# Reading a Binder Interface Against a DUF4279 Domain

A phenylalanine sits between two aspartates on one strand of this target, with greasy and acidic side chains alternating around it. A binder lying along that strand has to satisfy both kinds of neighbor. The target is a DUF4279 domain-containing protein from Bacillota, and the binder is a 73-residue minibinder.

Structures and outcomes here are all computed, not measured: a model judges each predicted interface, and whether any design really binds is unknown.

Target sequence: MHTTSVMTEFSIIGELFTAEDITSQLEIAPSEFYTKGDKIKNRDIVRKESAWSISTGYEESLDINMQLNKLISVLKNKKNELLELKRSHDLFYKFFIVIKIEQNQTPAIYLDIDTISFVNDIGAELDFDLYVF

Starting binder: MPRRRRHRRHRRFVLTLNEDGVEVEFDDGEIVSLDAPSITIEVLDVDGDIVIVIVDSDDDDRVAFRFRRDRDR

The phenylalanine is F128 of the target, between D127 and D129. In the starting model, the binder's strand 1 runs alongside it. Binder residues R9, R11, F13 and L15 form backbone hydrogen bonds with target V132, L130, F128 and L126. The binder's strand 4 adds I39 and I41, which pair with target L111 and I109.

Each step tests one or two mutations on the parent sequence, meaning the best design so far. Mutations are carried forward only when the result is predicted to be better.

## Step 1: F13R and V14A

Q: Binder F13 lies mid-strand against target F128 and L130, and its neighbor V14 touches target E125 and D127. What happens with arginine at 13 and alanine at 14?

A: The pair is a poorer predicted binder, so the parent sequence stays. Neither new side chain is placed reliably. A likely reason is that arginine puts a charge where the target offers F128 and L130, but V14A changes too, so the blame can't be assigned.

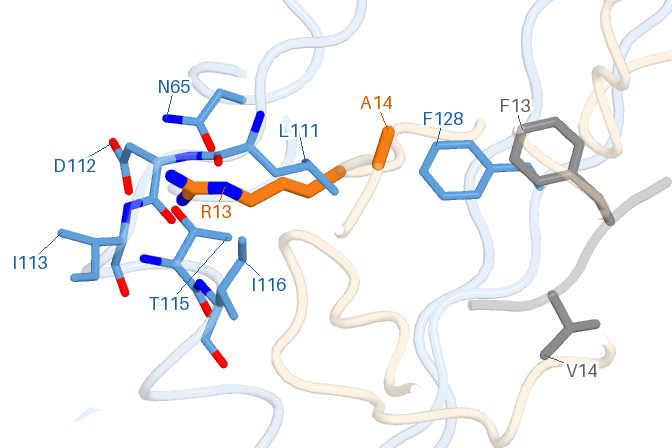
Close-up of F13R and V14A, with the old side chains gray, the new ones orange and the target's residues, including L111, I116 and F128, blue. The close-ups each come from a single predicted structure, whose polar contacts are dashed; the text counts only contacts that most of the models share.

## Step 2: R4K

Q: Binder R4 sits in the loop before strand 1. Does lysine change anything there?

A: The mutation is predicted to be harmless, with no real gain or loss, and it is not carried forward. Neither R4 nor K4 has a lasting contact with the target. Both are also positively charged, which probably leaves little to change.

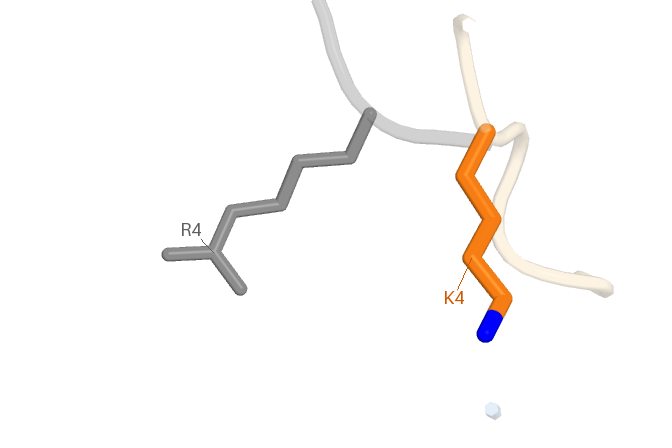
Close-up of R4K, where no target residue is close enough to be drawn.

## Step 3: F13I and I50F

Q: Here isoleucine replaces F13, while phenylalanine replaces I50, a strand 5 residue that rests on target V132. Can the binder move its aromatic ring this way?

A: The predicted effect is negative, and the parent sequence is unchanged. The model settles on no dependable position for I13 or F50, so the old contacts with F128, L130 and V132 can't be counted on. Isoleucine lacks the aromatic ring that F13 sets against F128, which may matter, though this pair doesn't separate the two mutations.

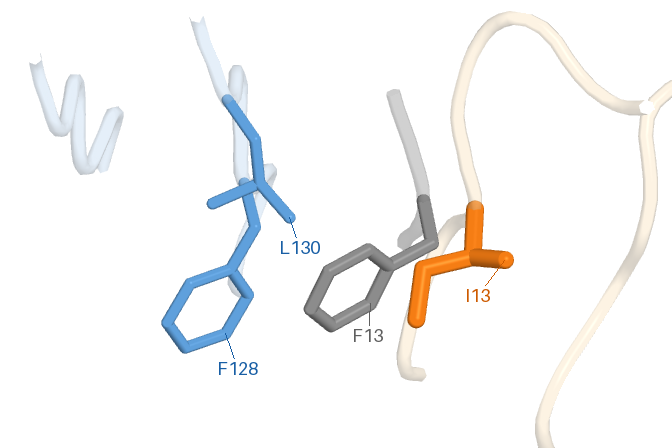
Close-up of F13I, with target residues F128 and L130 drawn.

## Step 4: L15M and T40L

Q: Binder L15 covers target L126 and F128 from strand 1. T40, on strand 4, only grazes target I109 and Y110. What do methionine and leucine do in their places?

A: Together they are computed to be neutral, and neither is kept. M15 holds the backbone bond to L126 and also reaches L111, while L40 gains contact with A108 and Y110. Elsewhere, binder R6 loses its hydrogen bond to target H2. The added contacts bring no predicted benefit, and the model doesn't show why.

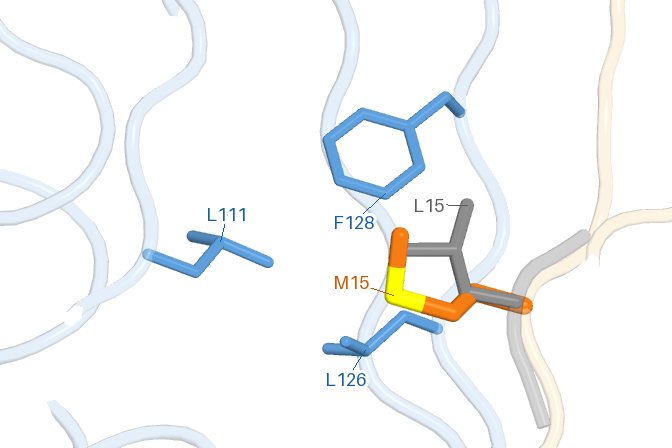
Close-up of L15M, with target residues L111, L126 and F128 drawn.

## Step 5: I50L

Q: I50 touches target V132 from strand 5. Will leucine, an isomer of the same size, serve as well?

A: It is expected neither to help nor to hurt, and the parent sequence keeps I50. The position of L50 is uncertain, so its contact with V132 can't be confirmed. The similar size and greasiness of the two side chains may explain the even result.

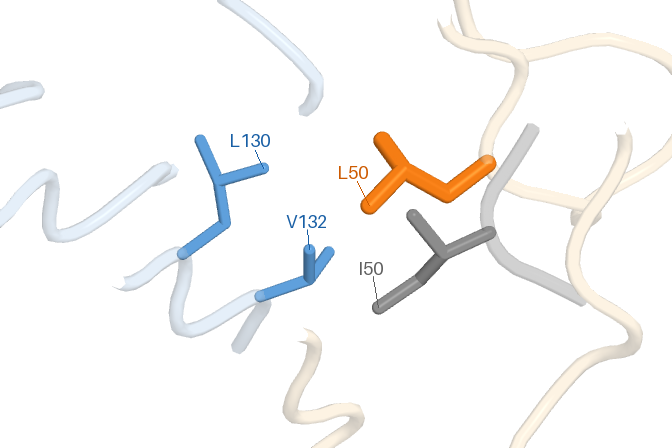
Close-up of I50L, with target residues L130 and V132 drawn.

## Step 6: R6S

Q: Binder R6, in the loop before strand 1, forms a salt bridge with target E102, a hydrogen bond to H2, and contacts with H2 and F133. What if a short, uncharged serine replaces it?

A: The change is predicted to be harmless, but it is not adopted. Serine is too short and lacks the charge to replace the salt bridge, and its own placement is unclear. One inference is that R6's contacts, though numerous, add little to the predicted binding.

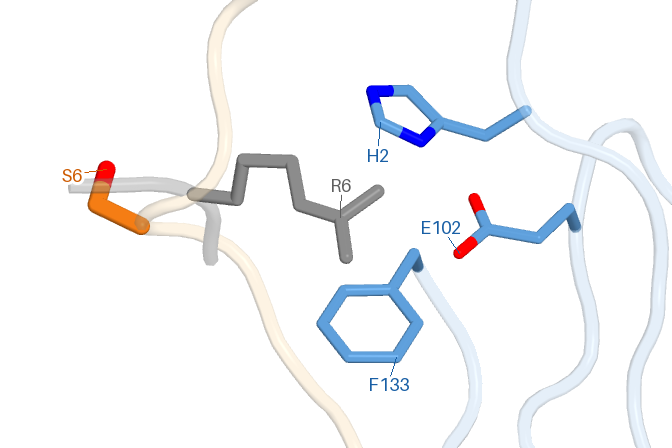
Close-up of R6S, with target residues H2, E102 and F133 drawn.

## Step 7: R11Y

Q: Binder R11 sits in the middle of strand 1. Its backbone bonds to target L130, but its side chain has no listed contact. What does tyrosine do there?

A: This is a far better predicted binder, and Y11 joins the parent sequence. The backbone bond to L130 remains, and the new side chain now lies against L130 and V132. An aromatic ring probably suits these two greasy residues better than a charged chain does. Nearby, binder V43 trades contact with target I101 for T106.

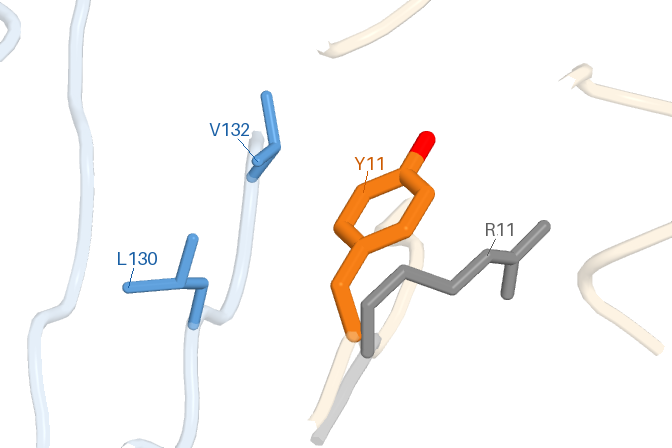
Close-up of R11Y, with target residues L130 and V132 drawn.

## Step 8: I39V

Q: Binder I39, on strand 4, pairs with target L111 through its backbone and covers it with its side chain. Can valine, one carbon smaller, do the same?

A: The mutation is computed to be strongly unfavorable, and I39 stays. V39 only grazes L111 and I116, and the backbone bond to L111 is gone. The smaller side chain may simply fill less of this greasy patch.

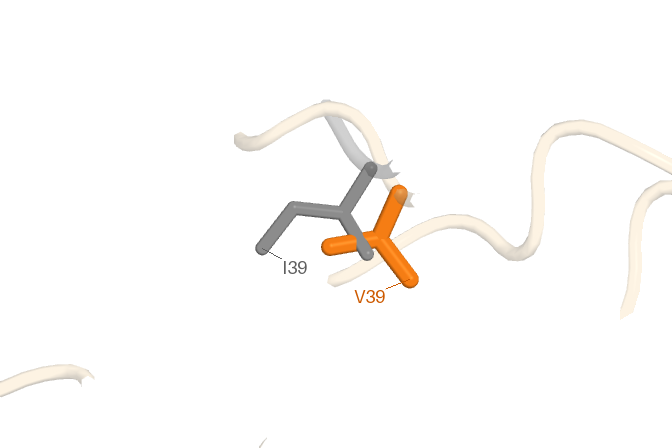
Close-up of I39V, where no target residue is close enough to be drawn.

## Step 9: F13I

Q: Isoleucine returns at position 13, this time alone and beside Y11. How does it fare?

A: It is predicted to be very harmful, and the parent sequence keeps F13. I13 has no trustworthy placement, so the contacts with target F128 and L130 are in doubt. With no second mutation to share the blame, the result supports the idea that the aromatic ring matters here.

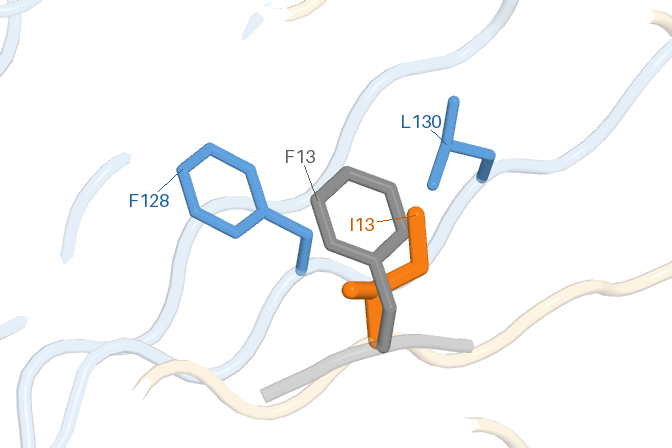
Close-up of F13I, with target residues F128 and L130 drawn.

## Step 10: R8V and T40I

Q: Binder R8, in the loop before strand 1, lies on target Y131 and F133. T40 still only skims the loop around Y110. What if both become greasy, branched residues?

A: The pair is expected to help, and both mutations are carried forward. V8 keeps the contacts with Y131 and F133, while I40 rests more firmly on Y110. Greasy side chains plausibly suit these aromatic neighbors, but the step can't say which mutation matters more.

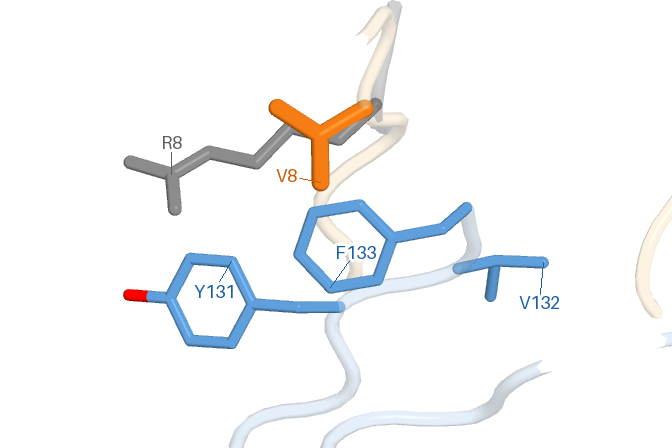
Close-up of R8V, with target residues Y131, V132 and F133 drawn.

## Step 11: R6I and R9I

Q: Now both R6 and R9 become isoleucine. R9 opens strand 1, pairing with target V132 and touching its side chain. Can the binder give up both positive charges?

A: The predicted effect is strongly negative, and both arginines stay. Neither isoleucine is positioned with confidence, which leaves the contacts with H2, E102, V132 and F133 unsupported. Since serine at position 6 is computed to be neutral, R9I is a suspect, but neither isoleucine is tested alone.

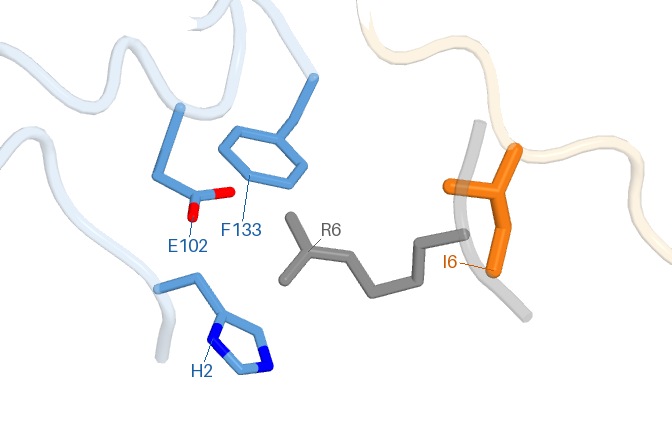
Close-up of R6I, with target residues H2, E102 and F133 drawn.

## Step 12: Y11R and I40T

Q: This step restores the starting residues at positions 11 and 40, while V8 remains. Does the design still need Y11 and I40?

A: The reversal is a poorer predicted binder, so Y11 and I40 are retained. R11 keeps the backbone bond to target L130 but loses the side-chain contact with V132, and T40 merely skims I109 and Y110. This agrees with the predicted value of tyrosine at 11, although the two reversals aren't separated.

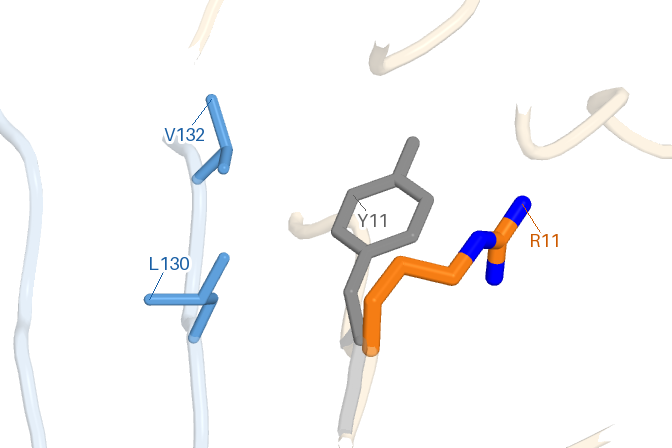
Close-up of Y11R, with target residues L130 and V132 drawn.

## Step 13: L17Y and I39V

Q: Binder L17, at the end of strand 1, touches target I116, V119 and N120. What happens when tyrosine goes there and valine returns at 39?

A: The model sees almost no net change, and the parent sequence stands. Y17 keeps I116 and picks up L126, but loses V119 and N120. V39 again makes only faint contact, now with I109 and Y110. The contacts don't explain why I39V is tolerated here after faring so badly alone; L17Y or the changed parent sequence could be responsible.

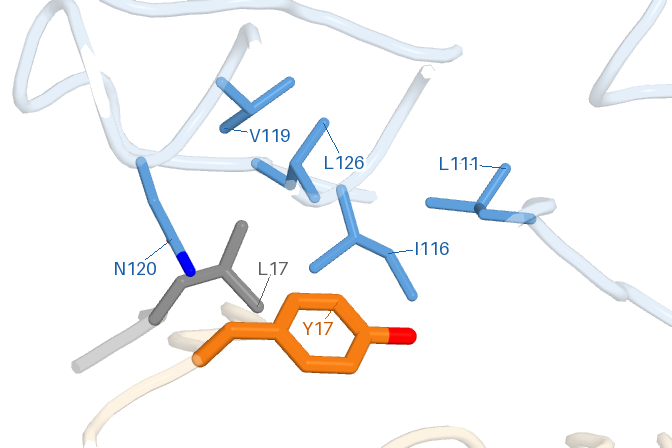
Close-up of L17Y, with target residues including I116, V119, N120 and L126 drawn.

## Step 14: V14I

Q: Binder V14 lies beside target E125 and D127 on strand 1. Does a slightly larger isoleucine improve the fit?

A: It makes no real predicted difference and is not kept. I14 touches the same two acidic residues, while R6 loses its hydrogen bond to H2. An extra carbon probably has little to offer charged neighbors.

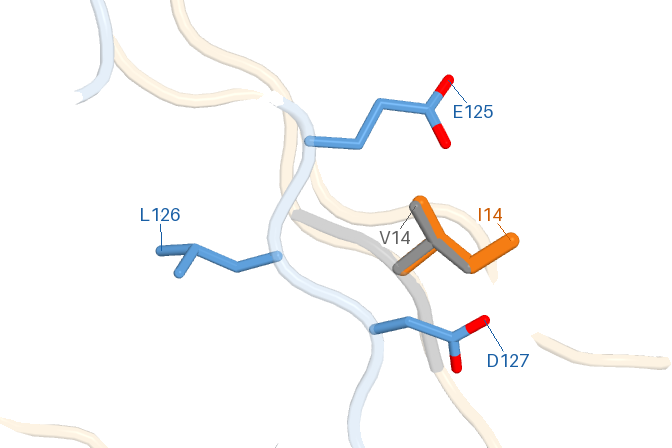
Close-up of V14I, with target residues E125, L126 and D127 drawn.

## Step 15: P37K

Q: Binder P37, in the loop before strand 4, rests on target I113. Can a long, charged lysine take its place?

A: It is computed to be favorable, and K37 enters the parent sequence. Lysine keeps the contact with I113, perhaps through the greasy part of its long chain. Binder R12 also no longer sits close to the like-charged target K94. Neither observation fully accounts for the gain.

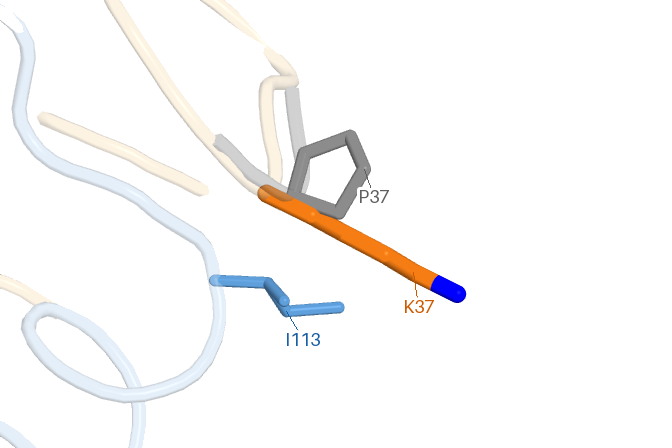
Close-up of P37K, with target residue I113 drawn.

## Step 16: L17P

Q: Proline restricts the backbone and often disrupts strands. What does it do at position 17?

A: This is a better predicted binder, and P17 is carried forward. It keeps contact with target I116, V119 and N120, while binder V22 and I39 now reach I116 as well. Position 17 has no listed backbone bond to the target, so proline probably sacrifices none there.

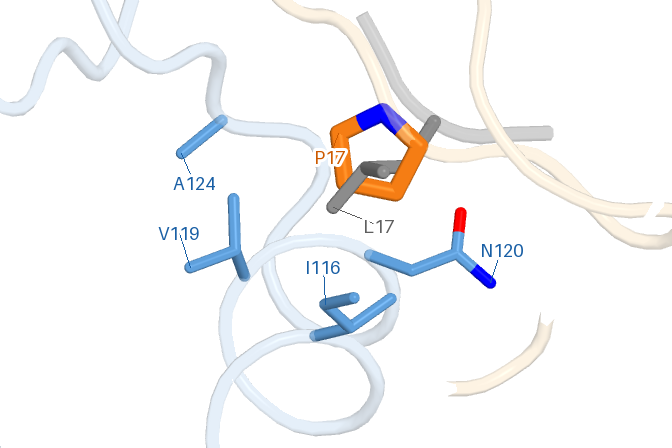
Close-up of L17P, with target residues I116, V119, N120 and A124 drawn.

## Step 17: R6H

Q: Histidine is smaller than arginine and carries less positive charge. Can it replace R6?

A: The predicted effect is close to nil, and R6 stays. H6 has no lasting contact with the target, so the salt bridge with E102 and the contacts with H2 and F133 disappear. As with serine, losing them seems to cost little.

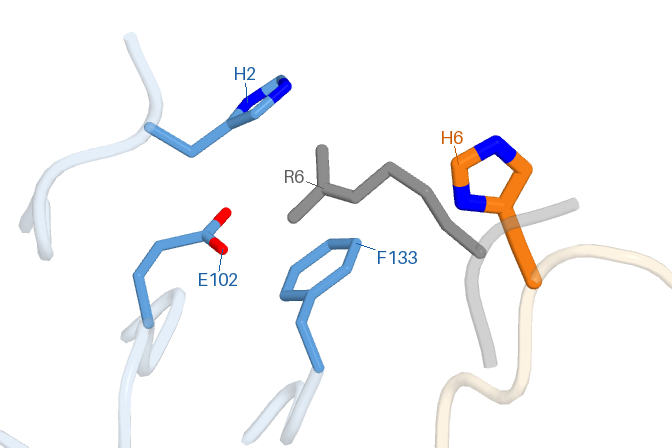
Close-up of R6H, with target residues H2, E102 and F133 drawn.

## Step 18: I40V

Q: Binder I40 now makes only light contact with target I109 and Y110. Does trimming it to valine matter?

A: It is predicted to be harmless but no improvement, so I40 remains. V40 brushes the same two residues. Both side chains are greasy and branched, which probably makes them interchangeable here.

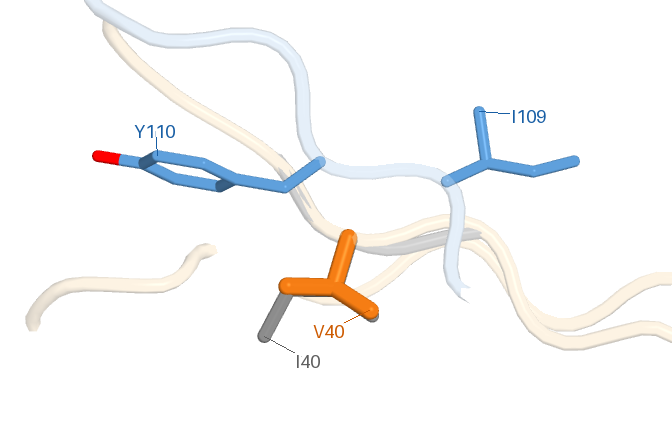
Close-up of I40V, with target residues I109 and Y110 drawn.

## The final design

The best design is the parent sequence from step 16, carrying R8V, R11Y, L17P, P37K and T40I. It is a far better predicted binder than the starting design.

Final binder: MPRRRRHVRHYRFVLTPNEDGVEVEFDDGEIVSLDAKSIIIEVLDVDGDIVIVIVDSDDDDRVAFRFRRDRDR

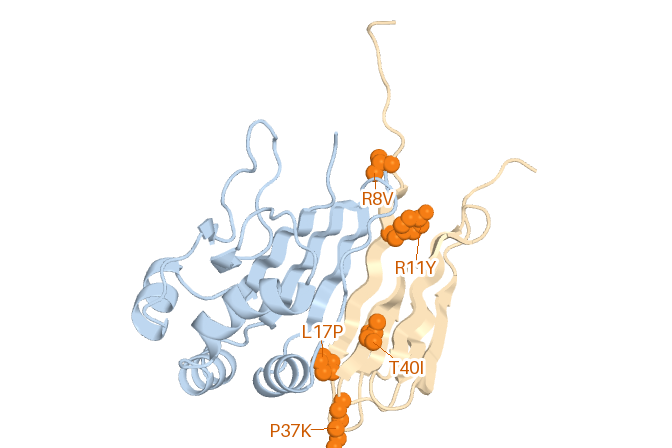
The whole final complex, with the target pale blue, the binder pale orange and the side chains that differ from the start shown as orange spheres.

## What this target wants from a binder

The predictions favor a strand laid along target residues 126 to 132, with binder positions 9, 11, 13 and 15 supplying backbone bonds. Position 13 calls for phenylalanine against F128 and L130: isoleucine alone is strongly unfavorable, and arginine fares poorly alongside V14A. Position 11 favors tyrosine over arginine beside L130 and V132. R12 forms salt bridges with D127 and D129 in the final model, but no step tests it.

On strand 4, isoleucine at 39 is the safer choice for L111, though valine is tolerated alongside L17Y. Position 17 favors proline near I116, and position 37 favors lysine beside I113. Greasy residues at 8 and 40 are favored as a pair; at 40, valine does as well as isoleucine.

Other positions are more forgiving. Position 6 accepts serine or histidine, position 14 accepts isoleucine, and position 50 accepts leucine, all without predicted gain. The changes to avoid are losing the aromatic ring at 13 and replacing R6 and R9 together with isoleucine. Contact counts alone are a weak guide: R6 touches much of the target, yet the model barely misses it.